The target is a DUF465 domain-containing protein.

Target sequence: MNDTPSEIDTGATRAEVERLRLEHHDLETAIDALLAIGVADQLQIQRLKKRKLLLRDRIAYLEDQLTPDIIA

Starting nanobody (VHH), numbered sequentially along the chain: QLQLVESGGGLVQAGGSMRLSCAASGSIIGSAMGWHRQAPGKQRELVAAIFLEVTGLDDSVKGRFTISRDNTKNTVYLQMNSLKVEDTAVYYCARKMYSRSGRLSYWGQGTQVTVSS

Predicted complex (target, then binder):
Amino acid sequence: MNDTPSEIDTGATRAEVERLRLEHHDLETAIDALLAIGVADQLQIQRLKKRKLLLRDRIAYLEDQLTPDIIA
Amino acid sequence: QLQLVESGGGLVQAGGSMRLSCAASGSIIGSAMGWHRQAPGKQRELVAAIFLEVTGLDDSVKGRFTISRDNTKNTVYLQMNSLKVEDTAVYYCARKMYSRSGRLSYWGQGTQVTVSS
């Protein structure tokens, strides 16, 4: 399915979103476990939290690209 | 599917040292890995975790235990020093992951650590 040059490959984008959602969930679980028992280096835990936010933002961007063109 | 195999447990005198290993059947890069233990009559508790270069240790083992990993061997280690009788437990290696339908945790079969006085 290919309508215009601006059309994205929705199959590849959906696969990337699924991969990123798993990574985001794994990172969230890792942060929770580290916080639960205590982390020696607070700067490192903050870097993980920043990565979690960046993943969330990337997922949102890609999901916005998945809005289909319903006018044909 | 990910498989986890613990080894290195056994009998050790108080004050002694022991290293546990957890070999994974696949890459553990990007995964949170942890060691849990369950003493007789107690609930299973998380004692150490590692994700990338970030580690955490329960207060009861800080200064005595160290968690590390070797990504080329897909193996996580728990170095246990200055062992105490209260460290006696079955130690489980775990990888935590979640799915949309529920929570999935991968556990090894456990390795017994017995600390004699």

All structures and effects here are computed, judged by a structure prediction model's interface score with nothing measured at the bench.

## Mutant 1: position 54

Changing the binder's valine 54 to methionine, in CDR2, gives a mutant that is inferior to the starting design by the score. Val54 rests against the target's Leu34, Gln44 and Leu48, a largely nonpolar helical patch. With methionine, the model cannot place the binder reliably, so there are no new contacts to read. The longer side chain may not fit where a compact one does. The starting design remains the incumbent.

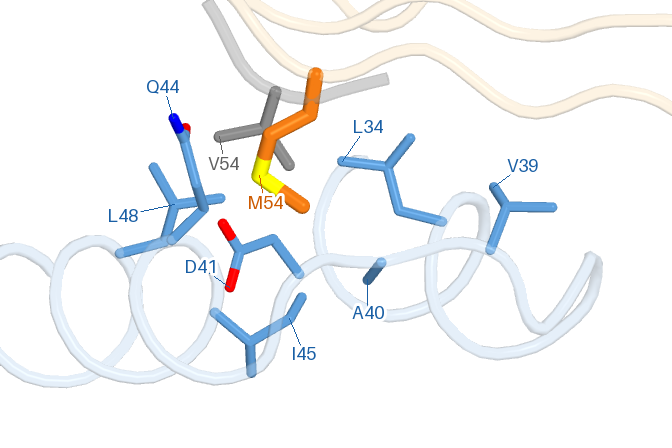
Valine 54 to methionine, with the old side chain in gray, the new one in orange and target residues, including Leu34, Gln44 and Leu48, in blue. Dashes in these pictures mark polar contacts in a single prediction; the discussion ignores those that don't recur across predictions.

## Mutant 2: position 98

Tyrosine 98 to glutamate, in CDR3, is about level with the incumbent by the score. The tyrosine lies against the target's His25 and Thr29. Glutamate loses Thr29, but stays against His25 and forms a hydrogen bond with it. The polar bond may roughly compensate for the lost ring packing. Tyr98 stays.

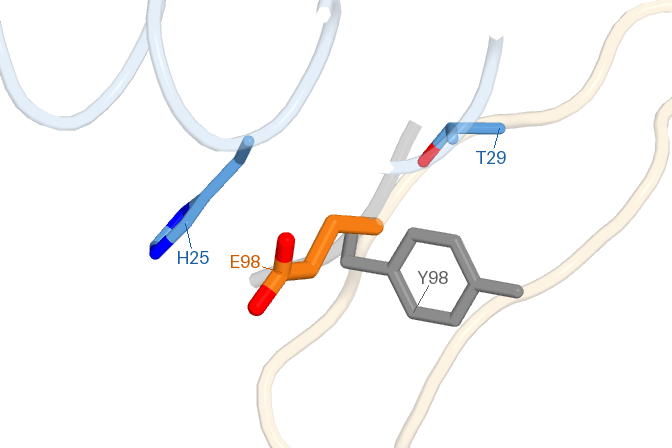
Tyrosine 98 to glutamate, beside the target's His25 and Thr29.

## Mutant 3: position 54

By the score, valine 54 to asparagine is inferior to the incumbent. Valine's packing with the target's Leu34, Gln44 and Leu48 again gives way to a complex too uncertain to interpret. Asparagine is near valine in size but polar, whereas methionine is nonpolar but long. Together they suggest that this site needs a side chain both compact and hydrophobic, and Val54 is retained.

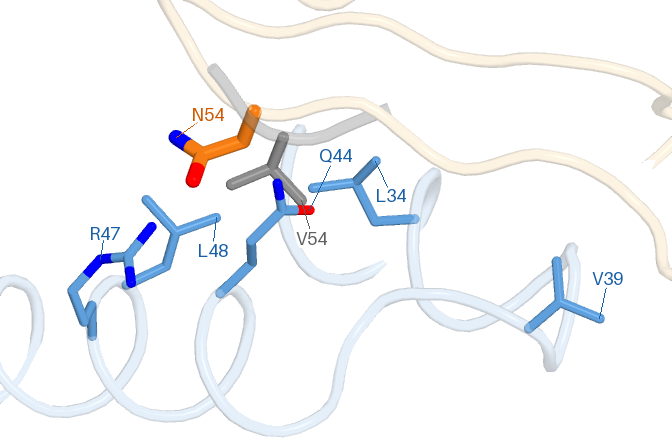
Valine 54 to asparagine, with the target's Leu34, Val39, Gln44, Arg47 and Leu48.

## Mutant 4: position 97

Mutating methionine 97 to glycine in CDR3 leaves the score essentially unchanged. Met97 only grazes the target's His25 and Asp26, and glycine makes no persistent contact. Since the whole side chain can go at little cost, it probably contributes little to the interface. The mutation is not carried forward.

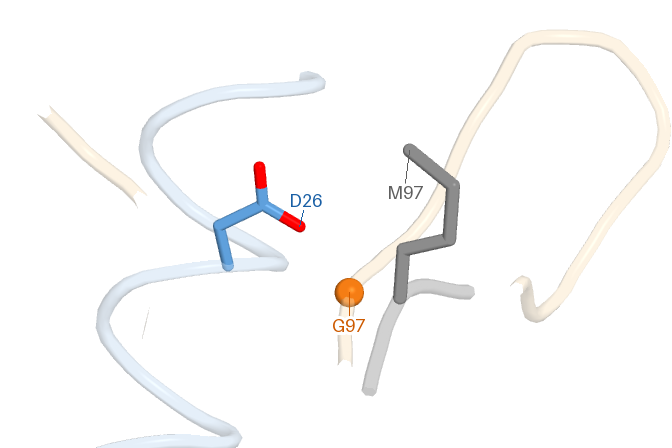
Methionine 97 to glycine, near the target's Asp26.

## Mutant 5: position 52

Leucine 52 to glutamate, in CDR2, is superior by the score. The leucine makes only glancing contact with the target's Leu48, while glutamate forms a salt bridge with Arg51, about a helical turn further on. A second bridge appears elsewhere, between the binder's Arg103 and the target's Asp32. The likely gain comes from trading an underused hydrophobic group for a charge that complements the target. This mutant becomes the incumbent.

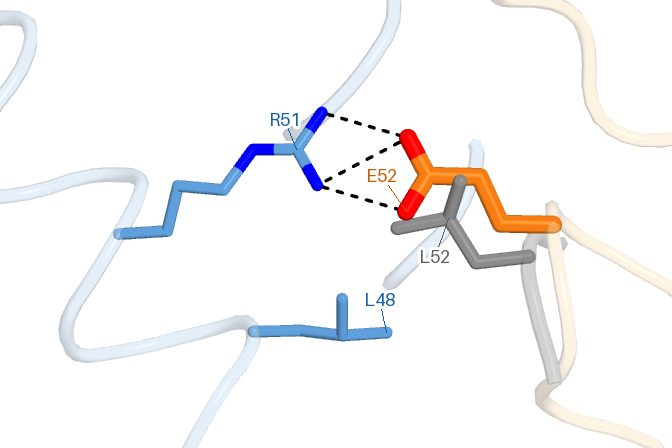
Leucine 52 to glutamate, with the target's Leu48 and Arg51.

## Mutant 6: position 32

The CDR1 mutation alanine 32 to leucine yields a design superior to the incumbent by the score. Alanine reaches only the target's Ala30, but leucine also covers Thr29 and Ala33. These small target side chains plausibly leave a shallow hollow that a larger hydrophobic group fills better. In CDR3, the binder's Arg100 gains a salt bridge with the target's Glu18 while Arg103 loses its bridge to the target's Asp32, so the effect may not be wholly local. Leu32 joins Glu52 in the incumbent.

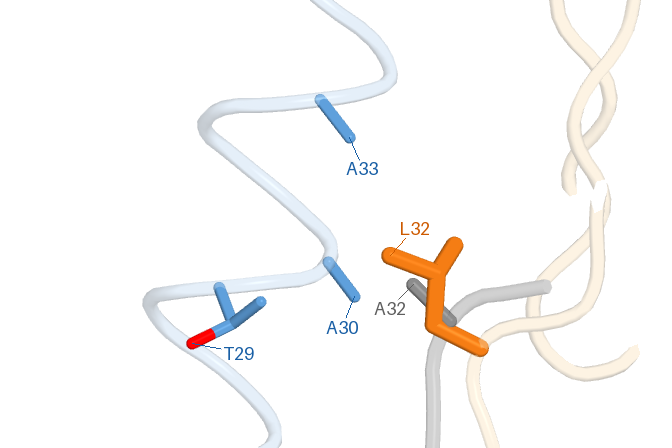
Alanine 32 to leucine, against the target's Thr29, Ala30 and Ala33.

## Mutant 7: position 31

Serine 31 to glycine, also in CDR1, proves superior by the score. Neither residue has a lasting contact with the target, so the contacts do not explain the result. Glycine allows backbone angles that serine disfavors and might help the loop settle beside the binder's Leu32, but that is conjecture. The incumbent now carries Gly31, Leu32 and Glu52.

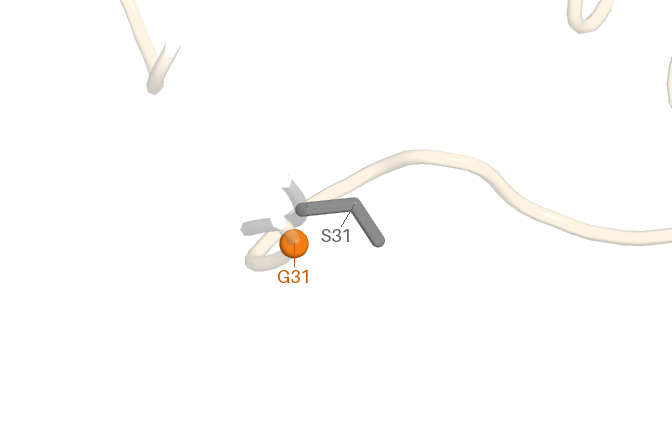
Serine 31 to glycine, with no target residue near enough to be drawn.

## Mutant 8: position 99

The score hardly distinguishes serine 99 to asparagine from the incumbent. At this CDR3 position, both residues just brush the target's Leu22. One small polar side chain replaces another without gaining a partner, which is consistent with a peripheral role. Ser99 is kept.

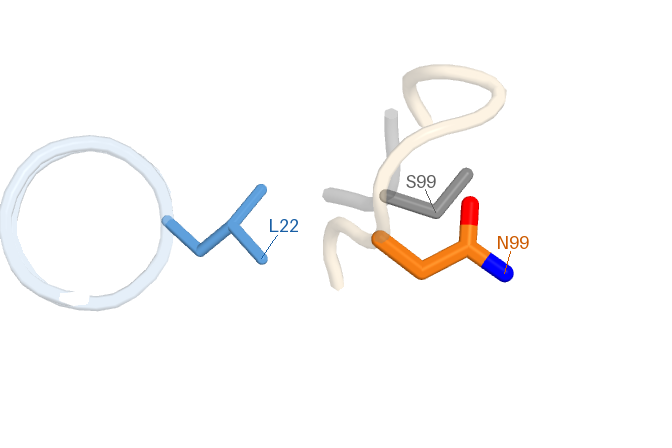
Serine 99 to asparagine, next to the target's Leu22.

## Mutant 9: position 32

Reverting leucine 32 to alanine makes the design inferior by the score. In the present incumbent, Leu32 packs only against the target's Ala30, and alanine keeps that same partner, so the identity of the contacts does not account for the drop. Leucine may simply bury more surface there. Its advantage holds with either serine or glycine at binder position 31, and it stays.

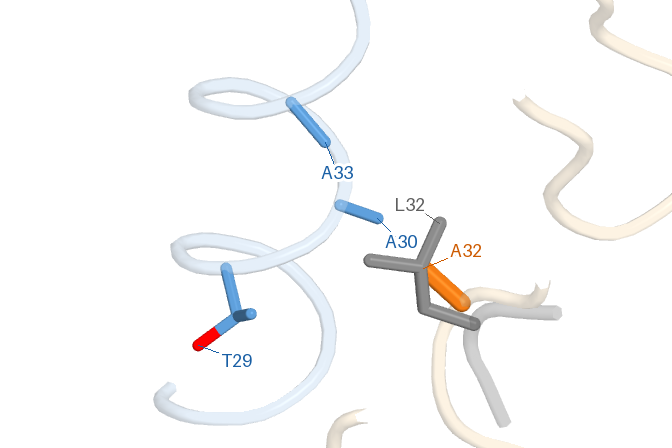
Leucine 32 to alanine, with the target's Thr29, Ala30 and Ala33.

## Mutant 10: position 51

Phenylalanine 51 to methionine, in CDR2, is inferior to the incumbent by the score. Phe51 sits in a hydrophobic patch formed by the target's Leu27, Ala30 and Leu48. Methionine reaches the same residues, and the binder's Val54 even adds contact with the target's Ile45. With no partner lost, the difference may lie in the quality of the fit, a broad, rigid ring filling the patch better than a flexible chain. Phe51 remains.

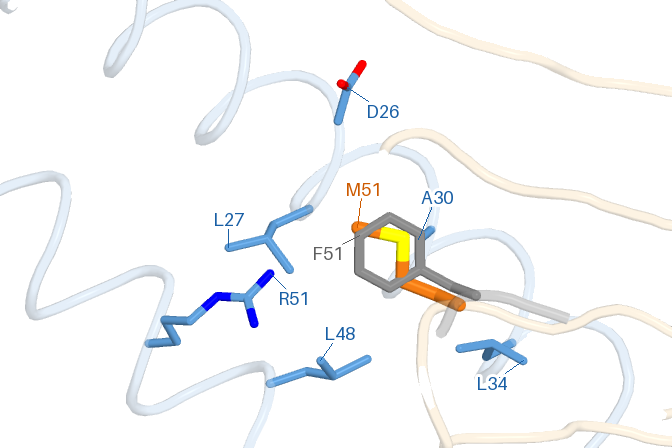
Phenylalanine 51 to methionine, among target residues including Leu27, Ala30 and Leu48.

## Mutant 11: position 56

With glycine 56 to tryptophan in CDR2, the mutant is far inferior by the score. Gly56 lies lightly against the target's Leu34, Ile37, Gly38 and Val39, where a helix runs into a loop. Tryptophan packs against Ile37, but the main-chain hydrogen bond between the binder's Leu57 and the target's Gly38 disappears. Glycine probably lets the two backbones approach closely, and a bulky indole holds them apart. The incumbent keeps Gly56.

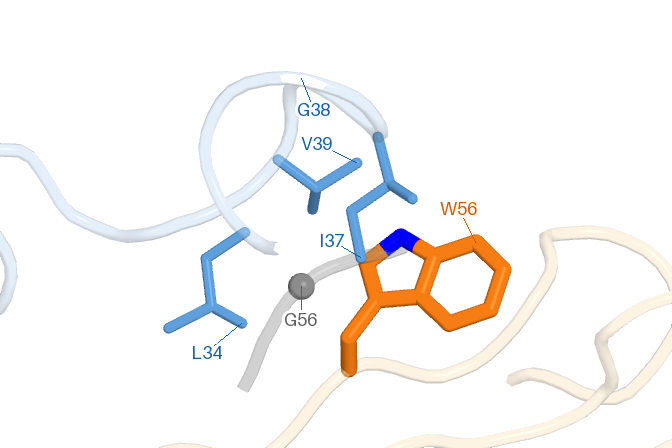
Glycine 56 to tryptophan, with the target's Leu34, Ile37, Gly38 and Val39.

## Mutant 12: position 97

Methionine 97 to asparagine comes out on a par with the incumbent. Old and new residues alike make only marginal contact with the target's Asp26. Taken with the earlier glycine mutant, this suggests that the position is fairly indifferent to side-chain size and polarity. Met97 is left in place.

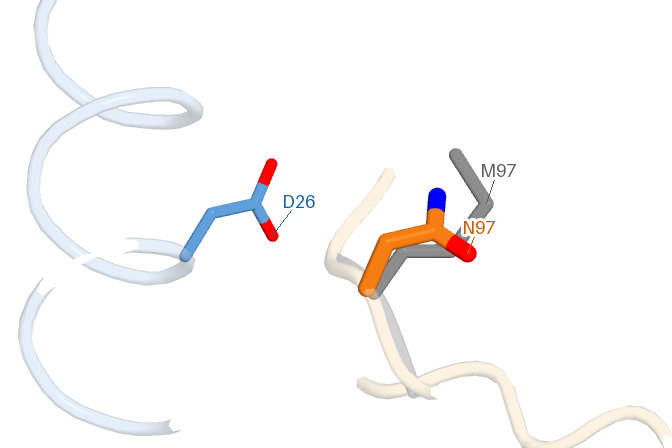
Methionine 97 to asparagine, near the target's Asp26.

## Mutant 13: position 100

Changing arginine 100 to serine in CDR3 makes no appreciable difference to the score. Arg100 lies against the target's Glu18 and forms a salt bridge with it, whereas serine merely skims Glu18 and Leu22. The bridge therefore seems dispensable, perhaps because it sits at the rim of the interface, where water would screen the charges. The incumbent is unchanged.

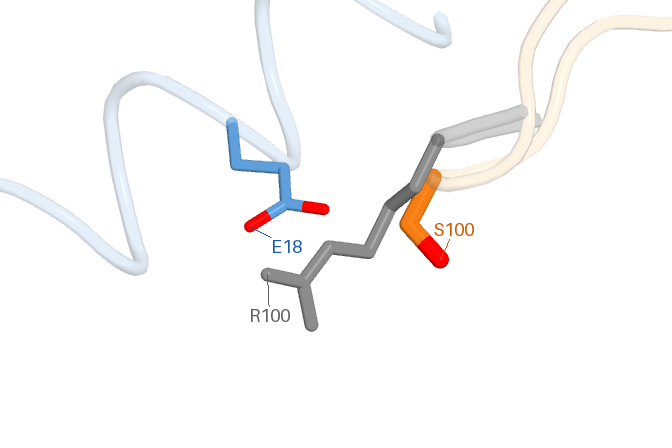
Arginine 100 to serine, beside the target's Glu18.

## Mutant 14: position 51

The mutant carrying phenylalanine 51 to lysine is inferior by the score. Lysine keeps contact with the target's Ala30 and Leu48 and forms a salt bridge with Asp26, but it loses Leu27 and brings its positive charge close to the target's Arg51. Elsewhere, the binder's Gly31 gains a backbone hydrogen bond to the target's Asp26, the binder's Tyr98 loses one to that same residue, and Val54 picks up the target's Ile45. The new interactions apparently cannot make up for replacing a ring with a charge in a hydrophobic patch. Phe51 is retained.

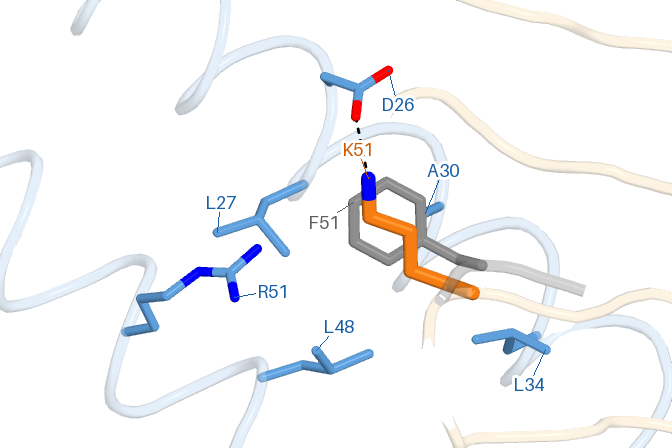
Phenylalanine 51 to lysine, with target residues including Asp26, Leu27, Ala30, Leu48 and Arg51.

## Mutant 15: position 100

Arginine 100 to lysine roughly ties with the incumbent by the score. Lysine preserves the salt bridge to the target's Glu18, though without arginine's additional packing. Because serine does about as well with no bridge, the conserved charge is unlikely to be the reason for the tie. Arg100 stays at what appears to be a tolerant position.

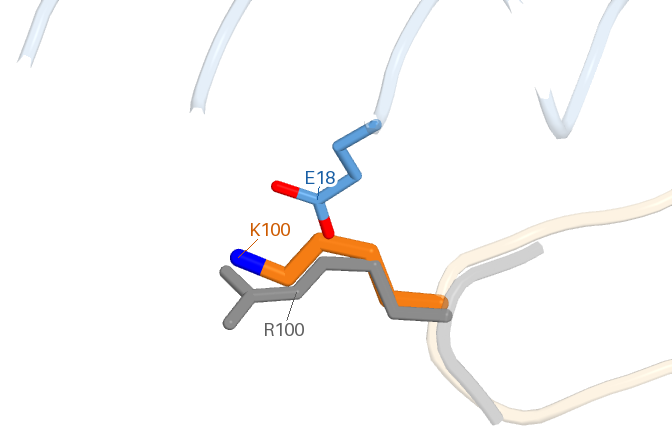
Arginine 100 to lysine, beside the target's Glu18.

## Mutant 16: position 51

By the score, phenylalanine 51 to leucine is far inferior to the incumbent. Leucine holds on to the target's Leu48 but no longer reaches Leu27 or Ala30, and a new contact between the binder's Leu32 and the target's Leu34 does not rescue the design. Hydrophobicity alone seems insufficient here. The longer methionine and lysine span more of the patch and cost less, which suggests that reach matters as well as ring shape. The mutation is dropped.

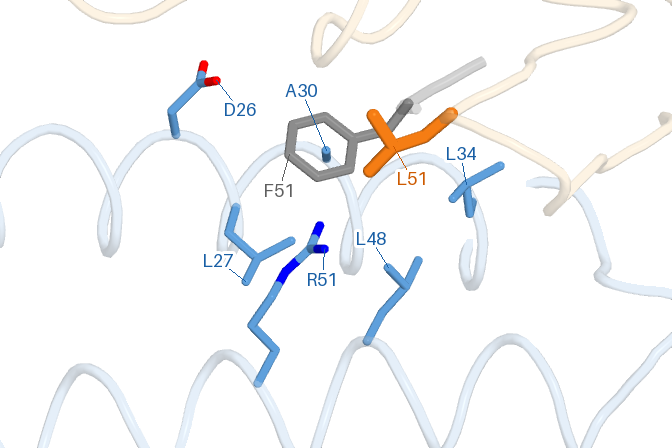
Phenylalanine 51 to leucine, among target residues including Leu27, Ala30, Leu34 and Leu48.

## Mutant 17: position 101

Serine 101 to glycine, in CDR3, is neither superior nor inferior by the score. Neither residue engages the target consistently, and any added loop flexibility brings no evident benefit. The incumbent keeps Ser101.

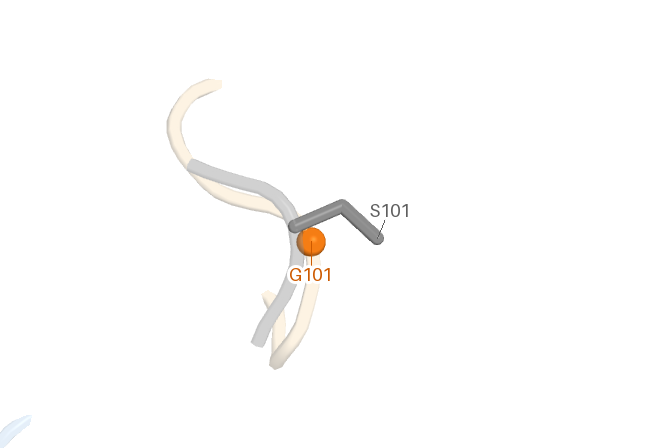
Serine 101 to glycine, with no target residue close enough to appear.

## The resulting design

The best design overall is mutant 7, which combines serine 31 to glycine, alanine 32 to leucine and leucine 52 to glutamate. It is far superior to the starting design by the score, and its interface is predicted with moderate confidence.

Final sequence: QLQLVESGGGLVQAGGSMRLSCAASGSIIGGLMGWHRQAPGKQRELVAAIFEEVTGLDDSVKGRFTISRDNTKNTVYLQMNSLKVEDTAVYYCARKMYSRSGRLSYWGQGTQVTVSS

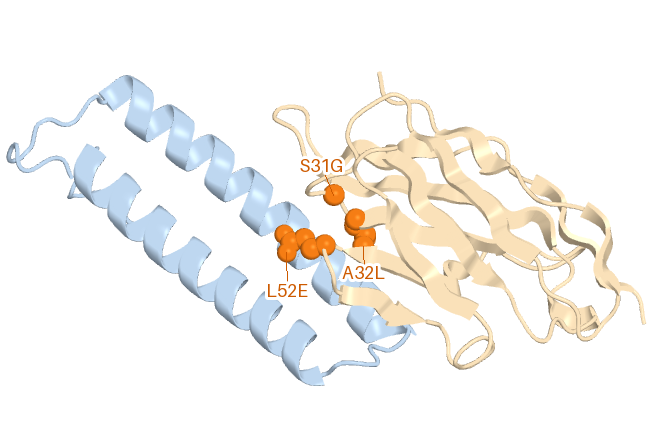
The whole final complex, with the target in pale blue, the binder in pale orange and the side chains that differ from the start as orange spheres.

## What the target wants from a binder

The predictions favor a closely fitted hydrophobic center built from CDR2 and CDR1. Binder position 51 does best with phenylalanine, whose ring spans the target's Leu27, Ala30 and Leu48. Position 54 prefers compact, nonpolar valine against the target's Leu34, Gln44 and Leu48, and position 32 prefers leucine to alanine over the target's Ala30. The binder's framework Leu46 also rests on the target's Ile37, though no mutant tests its importance.

Beside this center, the predictions favor glutamate at binder position 52, paired with the target's Arg51. Glycine suits position 56, probably by leaving room for the main-chain hydrogen bond from the binder's Leu57 to the target's Gly38. Glycine is also preferred to serine at position 31, for reasons the contacts do not reveal.

CDR3 appears more permissive. Its Tyr98 meets the target's His25 and Asp26, and its Arg100 pairs with the target's Glu18, yet none of the single mutations tried from positions 97 to 101 shifts the score appreciably.

The changes to avoid are a shorter, more flexible or charged replacement for the ring at 51, a long or polar side chain at 54, bulk at 56 and a return to alanine at 32. A new salt bridge is favored where it replaces a marginal contact, as at 52, but not where it displaces central hydrophobic packing, as at 51.